A minibinder against an archaeal Nudix hydrolase domain

The target was a Nudix hydrolase domain-containing protein from Archaea, possibly one domain of a longer chain. Its binding site lay mostly on β-strands, with adjoining helices and loops. All structures and outcomes described here were computed, not measured.

Target sequence: MKFEVIVRAIVHDGKGNLLIGRKDPKTPHPLQGRWHFIGGRLEYEEDPWSAVMREVEEEVGIKVTPLRIIDAYPEFLVWPKESGVPSEYTLHLIFECLAEEAGPLKPADDVVEARWVDISELNQYLDEKESLLRSLRLQDFLRELAR

Starting binder, 71 residues: MDKEEEFREKISKVLEPGSKAYLDKLEQILDEDDDIEAVKLILKRIDKKGKVSLIKLIIDNEGNFKYEKLN

Modelled complex:
């Protein structure tokens, strides 16, 4: 079975806002067309902190500083058949990241839209397809950030 | 409870509620075809009282999980 490591970035501005992206609706993906936390595959021998910084800059165009790991979150990820990607066991490394700048946001790659959202409004954008929301440690972090 | 939920519950207990975790090291262990066979993590866990623990986690490509407290 394929096993992949995905770095995920919980990017915040220290003021109660979180960065989210919307996945290209034309590209087959488990989150196709949906809002999600930024992330991507860890490359072989790539430093995970460098990977999470790279993914945020590539996909939304801003620099971030990773601060810590919120959770190591496993899931069995089923890709759409039309993607040609086999189902894979996925380990998400969820990083807390502090934005070094607020913008401009420059969505790229498979992200077609990017937005800062107030944490109190997050449930207007994310739903159960963003499986990271089932992480109890992420839930605790989001509650702490909202204070 | 499926294997993923069991795994997530084990990681939650290892990291302990209310603790902060920092990644010290990640190693990808490859098989002979250069596919990931396992991942080793070294985590620094700091509990609510400020006690520091070093935790080694090993997760394989079948979802098996084991851990060891190093200190």

The starting design served as the first baseline. Trial 1 changed binder loop residue Ser19 to Asn and ranked far worse, with no reliable binding pose. The serine had hydrogen-bonded to target Arg137 through both backbone and side chain. The larger amide may have fitted this loop poorly.

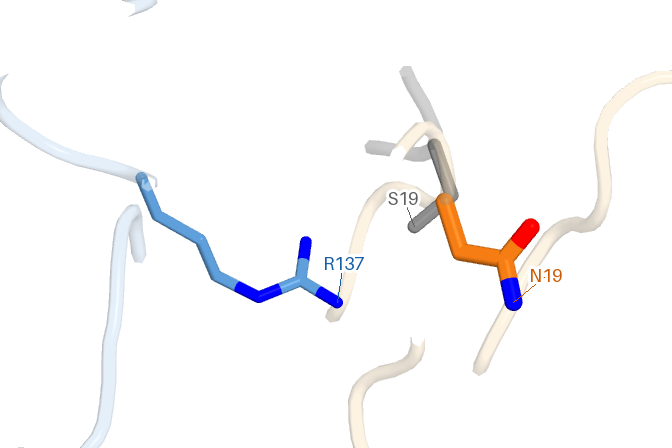
Ser19 to Asn near target Arg137, with the old side chain gray, the new one orange and target residues blue. Dashes in these pictures mark polar contacts in a single prediction; the text follows the consensus of the predictions, so the two can differ.

Trial 2 combined Lys20 to Arg, Ala21 to His, Lys25 to Gln and Ile59 to Ala. It underperformed badly in silico and could not be placed confidently. In the binder's first strand, Lys20 had rested on target Arg68 and Ala21 had paired backbones with target Ile69, while Lys25 had no steady contact. Ile59, in the third strand, had covered target Phe3 and Leu91, so alanine may have left a gap, though no change was tested alone.

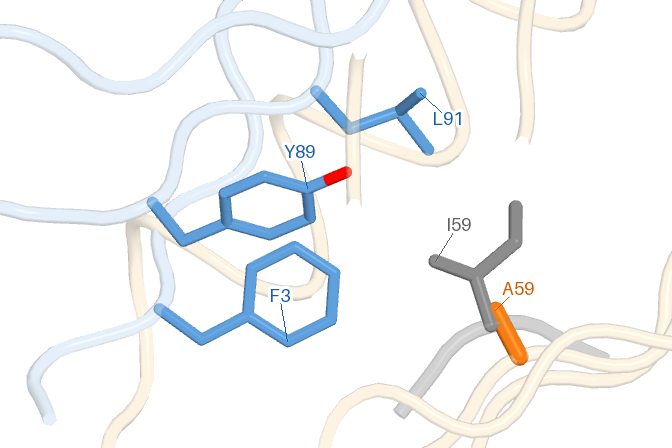
Ile59 to Ala, overlaid on the baseline pose, with target Phe3, Tyr89 and Leu91.

In trial 3, Ala38 to Ser made the modelled interaction much weaker and the pose uncertain. This second-strand alanine had only grazed target Phe3, too little contact to explain the loss.

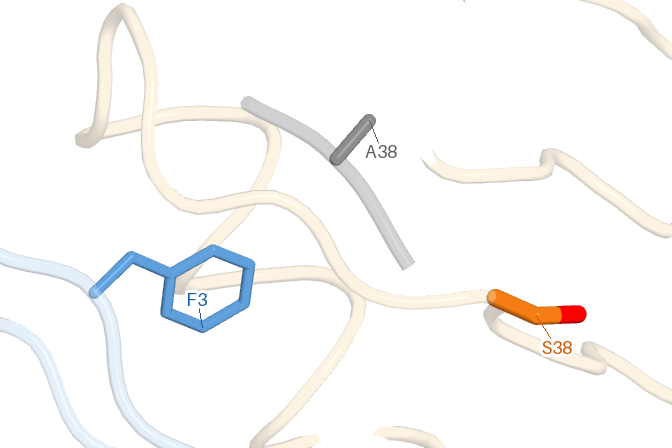
Ala38 to Ser, overlaid on the baseline pose, with target Phe3.

Trial 4 introduced Leu15 to Val, Ser19 to Tyr, Ile36 to Val and Gly63 to Trp, and ranked far worse, without a dependable pose. Binder loop residues Leu15 and Ser19 had both engaged target Arg137, Ile36 had lain against target Phe3, and fourth-strand Gly63 had brushed target Tyr89. Trimming hydrophobic contacts or adding rings where small residues had sat could each have been responsible.

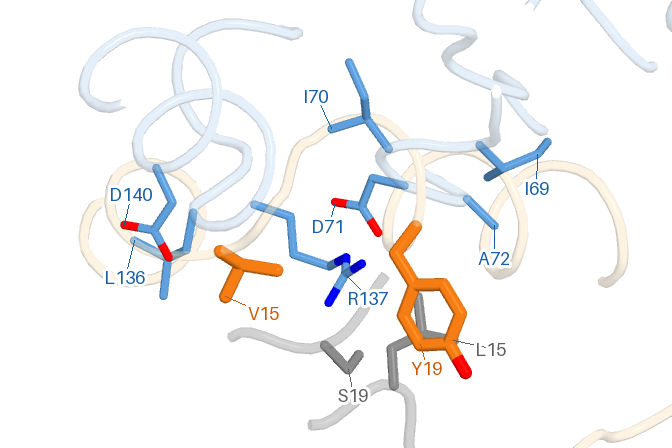
Leu15 to Val and Ser19 to Tyr, overlaid on the baseline pose, with target Ile69, Asp71, Arg137 and Asp140.

With Ile11 to Ser, Leu15 to Asp, Asp35 to His and Glu37 to Arg, trial 5 underperformed heavily in silico and found no clear pose. The changes removed nonpolar side chains from against target Ala72 and Pro74 (helical Ile11) and Arg137 (Leu15). They also removed the charge that paired binder loop residue Asp35 with target Lys2. Glu37 had scarcely reached the target.

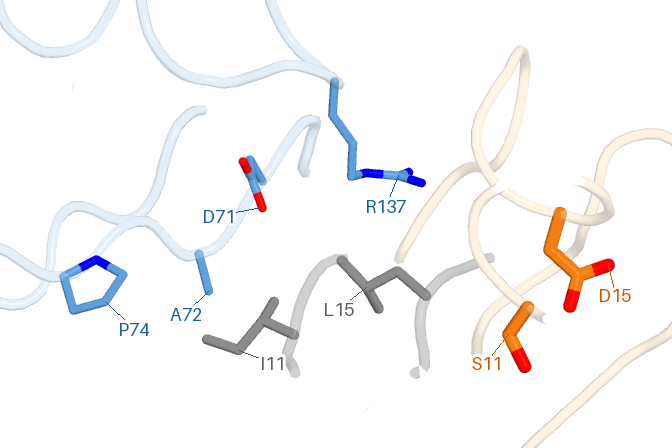
Leu15 to Asp and Ile11 to Ser, overlaid on the baseline pose, with target Asp71, Ala72, Pro74 and Arg137.

Trial 6 changed Glu4 to Phe in the binder's first helix, and the modelled interaction got stronger. The glutamate had lain against target Glu75 and Phe76, hydrogen-bonding to the latter's backbone. The phenylalanine packed against target Pro74, Glu75 and Tyr89, probably benefiting from the proline and tyrosine rings. Binder Lys3 gained a hydrogen bond to Tyr89, while binder Phe7 left Tyr89, Ile11 left target Ala72, and Ser19 lost its side-chain bond to target Arg137. This variant became the baseline.

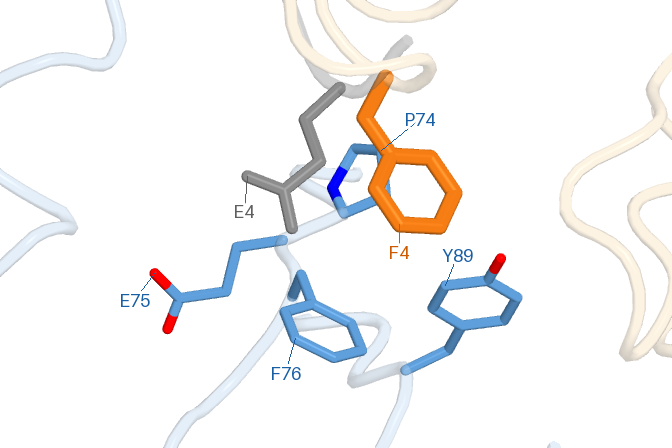
Glu4 to Phe with target Pro74, Glu75, Phe76 and Tyr89.

Trial 7 made Leu30 to Phe, Leu41 to Phe, Glu62 to Lys and Gly63 to Asn. It ranked far worse, and the binder shifted. On the target, the binder's residue 30 moved from Tyr44 to Arg137, second-strand residue 41 from Leu93 to Phe3 and Leu91, and residues 62 and 63 from near Tyr89 to near Trp49. Binder Leu23 lost its hold on target Ile69. The larger side chains may not have fitted the original arrangement.

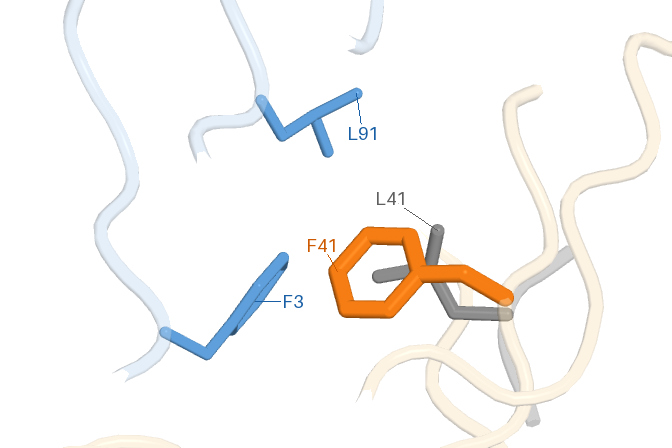
Leu41 to Phe, with the old binder overlaid on the new pose, beside target Phe3 and Leu91.

Arg8 to Phe, in trial 8, left the modelled interaction far weaker and the pose unresolved. From the binder's first helix, the arginine had packed along target Tyr73 and Pro74 and hydrogen-bonded to the Pro74 backbone. A phenyl ring cannot donate that bond, which probably mattered.

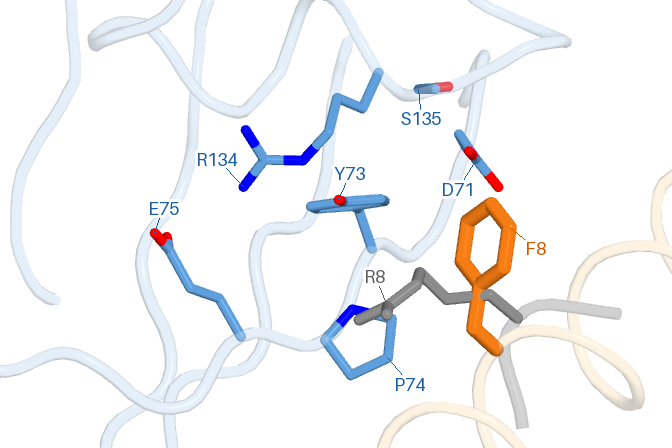
Arg8 to Phe with target Asp71, Tyr73, Pro74, Glu75 and Arg134.

Trial 9 brought together Phe7 to Ile, Glu16 to Lys, Ala21 to Glu and Leu26 to Phe, and outperformed the baseline in silico. Binder Ile7 still touched target Pro74, and Lys16 kept the backbone bond to target Arg137. Glu21 preserved the pairing with target Ile69 and added a salt bridge to Arg137. First-strand Phe26 retained the leucine's contacts with target Leu42 and Pro48 and also reached Val5 and Leu93. Elsewhere, binder Leu15 gained a backbone bond to Arg137, while Lys3 and Gln28 lost hydrogen bonds. The salt bridge and fuller hydrophobic packing were plausible causes, though neither was isolated. All four changes were carried forward.

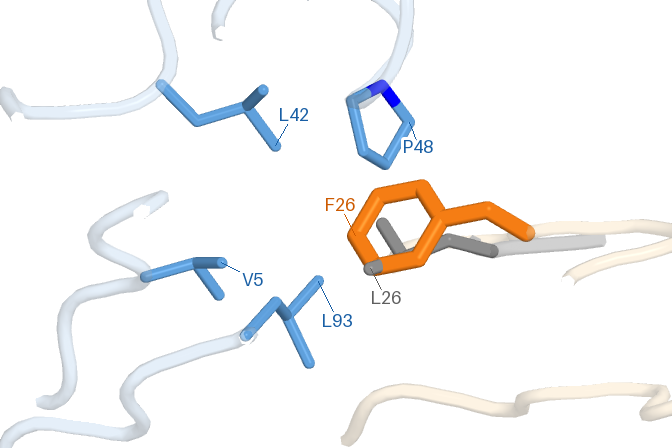
Leu26 to Phe with target Val5, Leu42, Pro48 and Leu93.

Trial 10, with Leu15 to Tyr, Leu30 to Asp, Ala38 to Phe and Val39 to Phe, ranked far worse and gave no trustworthy pose. Binder Leu15 had lain against target Arg137, Val39 against target Phe3 and Leu91, and Ala38 just beside Phe3, so the rings may have crowded these spots. Leu30 by then had no steady contact.

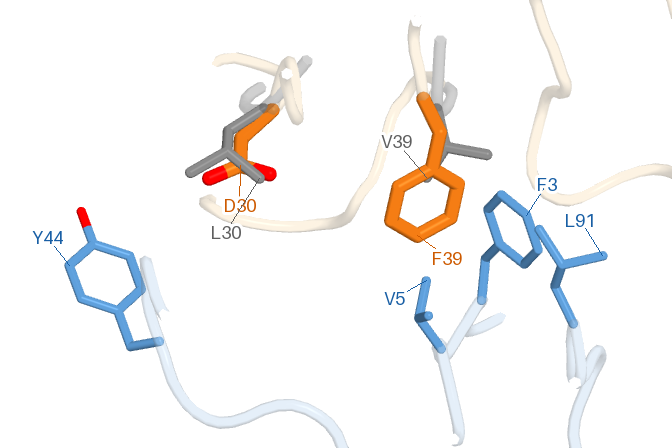
Val39 to Phe and Leu30 to Asp, overlaid on the baseline pose, with target Phe3, Val5, Tyr44 and Leu91.

In trial 11, Phe4 to Tyr, Pro17 to Asp, Glu21 to Gln and Ile36 to Ala greatly weakened the modelled interaction, leaving the pose in doubt. Together they added a hydroxyl to the ring beside target Glu75, put an acid in the loop near target Asp140, removed the charge paired with target Arg137 and shortened a side chain covering target Phe3. Any of these could have contributed.

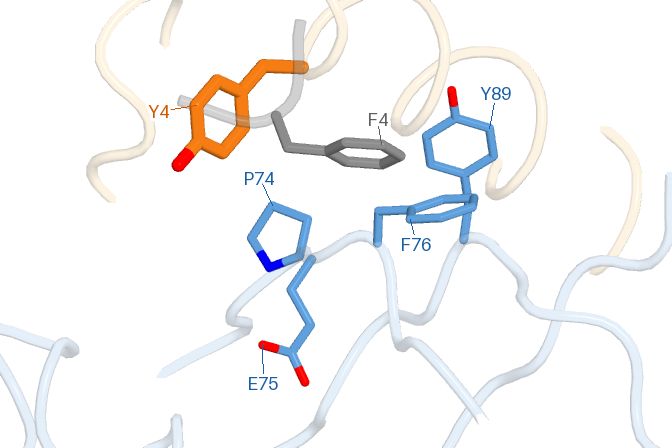
Phe4 to Tyr with target Pro74, Glu75, Phe76 and Tyr89.

Trial 12 changed Lys3 to Arg and ranked about the same, so the baseline stayed. This helical lysine of the binder no longer had a steady contact, and arginine only brushed target Met1.

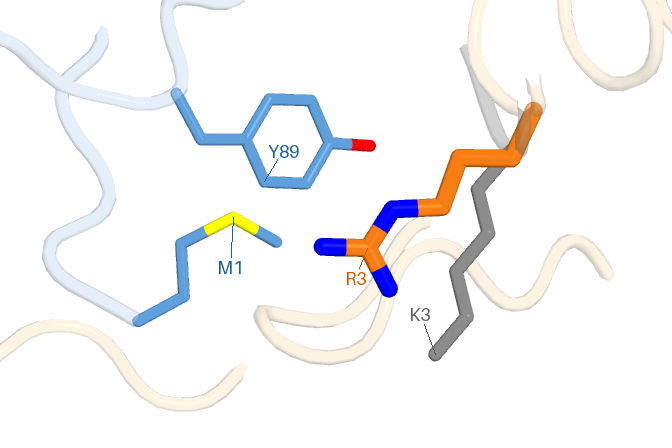
Lys3 to Arg with target Met1 and Tyr89.

Trial 13 combined Ile7 to Leu, Lys25 to Thr, Asp35 to Leu and Val39 to Ile. It underperformed sharply in silico, with no convincing pose. Binder Ile7 had packed against target Pro74, and Val39 against target Phe3 and Leu91, while Lys25 and Asp35 contributed little contact. Shape may have mattered, but the contacts did not explain so large a drop.

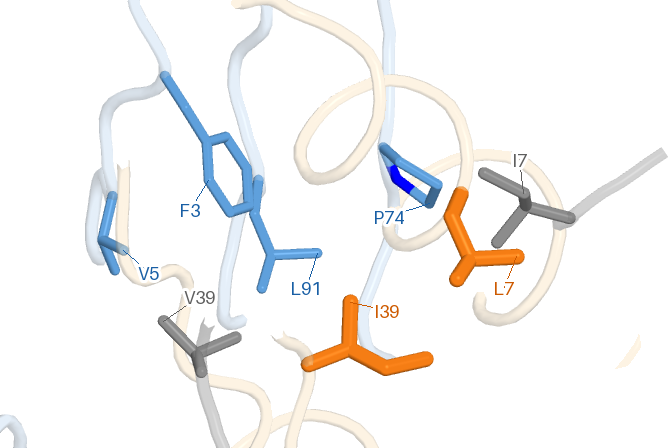
Ile7 to Leu and Val39 to Ile, overlaid on the baseline pose, with target Phe3, Val5, Pro74 and Leu91.

Lys25 to Arg, in trial 14, left the modelled interaction essentially unchanged and was not kept. Neither side chain at this first-strand position steadily touched the target. Binder Asp35 regained its salt bridge with target Lys2, to no evident benefit.

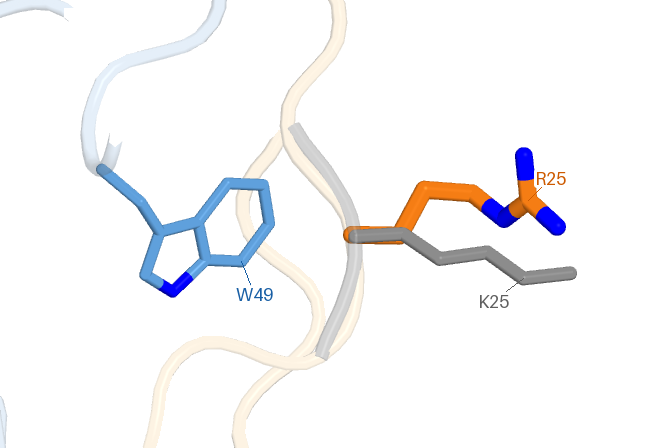
Lys25 to Arg with target Trp49.

Trial 15 made Phe4 to Glu, Glu6 to Lys, Asp24 to Ile and Gln28 to Lys, and ranked level with the baseline, which was retained. Binder Glu4 gave up target Pro74 and Tyr89 and sat near the like charge of target Glu75, but recovered its bond to the Phe76 backbone. Binder Lys3 and Ile7 also settled against Phe76, perhaps compensating. The other changed residues made little or no contact. Phenylalanine was thus dispensable at position 4 in this combination.

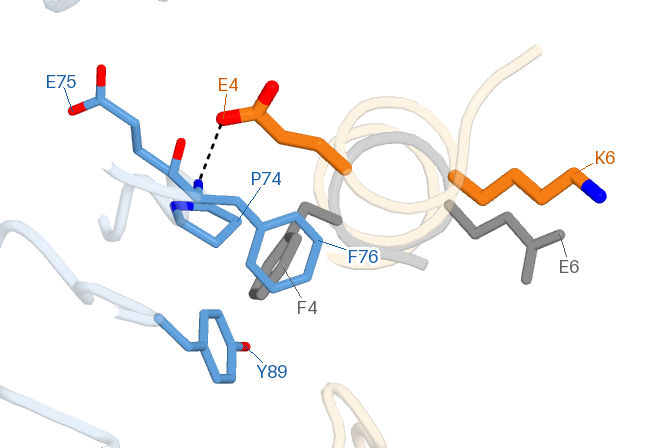
Phe4 to Glu and Glu6 to Lys with target Pro74, Glu75, Phe76 and Tyr89.

Trial 16 introduced Lys20 to Glu, Phe26 to Tyr, Leu30 to Ala and Ile59 to Glu, and ranked far worse, with no secure pose. Binder Lys20 had rested on target Arg68, and Leu30 had no steady contact. A hydroxyl in the hydrophobic patch around binder Phe26, or an acid replacing Ile59 against target Leu91, could have been costly to bury.

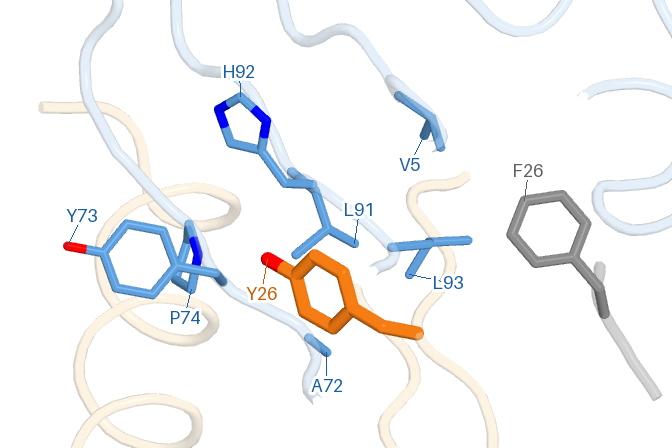
Phe26 to Tyr, overlaid on the baseline pose, with target Val5, Tyr73, Pro74, Leu91 and Leu93.

The best design came from trial 9 and carried Glu4 to Phe, Phe7 to Ile, Glu16 to Lys, Ala21 to Glu and Leu26 to Phe. It ranked better than the start, with a confidently predicted interface.

Final binder: MDKFEEIREKISKVLKPGSKEYLDKFEQILDEDDDIEAVKLILKRIDKKGKVSLIKLIIDNEGNFKYEKLN

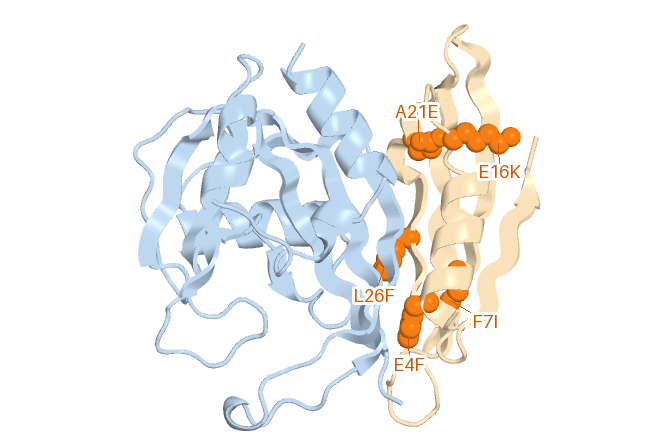
The final complex, with the target pale blue, the binder pale orange and side chains that differ from the start as orange spheres.

For this target, the predictions favored a binder strand paired with target Ile69, with an acid at binder position 21 reaching target Arg137 and loop backbone at 15 and 16 holding the same arginine. Nonpolar side chains covered the hydrophobic face: binder Leu23 on target Pro48, Trp49, Ile69 and Phe95, Phe26 on target Val5, Leu42, Pro48 and Leu93, and aliphatic residues at 36, 39, 41 and 59 on target Phe3, Leu91 and Leu93. Around target Pro74, the favored helix offered isoleucines at 7 and 11, a hydrogen-bonding arginine at 8 and phenylalanine at 4, although glutamate could serve there in one combination.

The predictions went against Asn at binder position 19, Ser at 38 and Phe at 8, each tested alone. Less certainly, because they came in groups, they discouraged shrinking the hydrophobic contacts or making them polar, and adding rings at 15, 39 or 41. Exchanging lysine for arginine at the peripheral positions 3 and 25 made little predicted difference.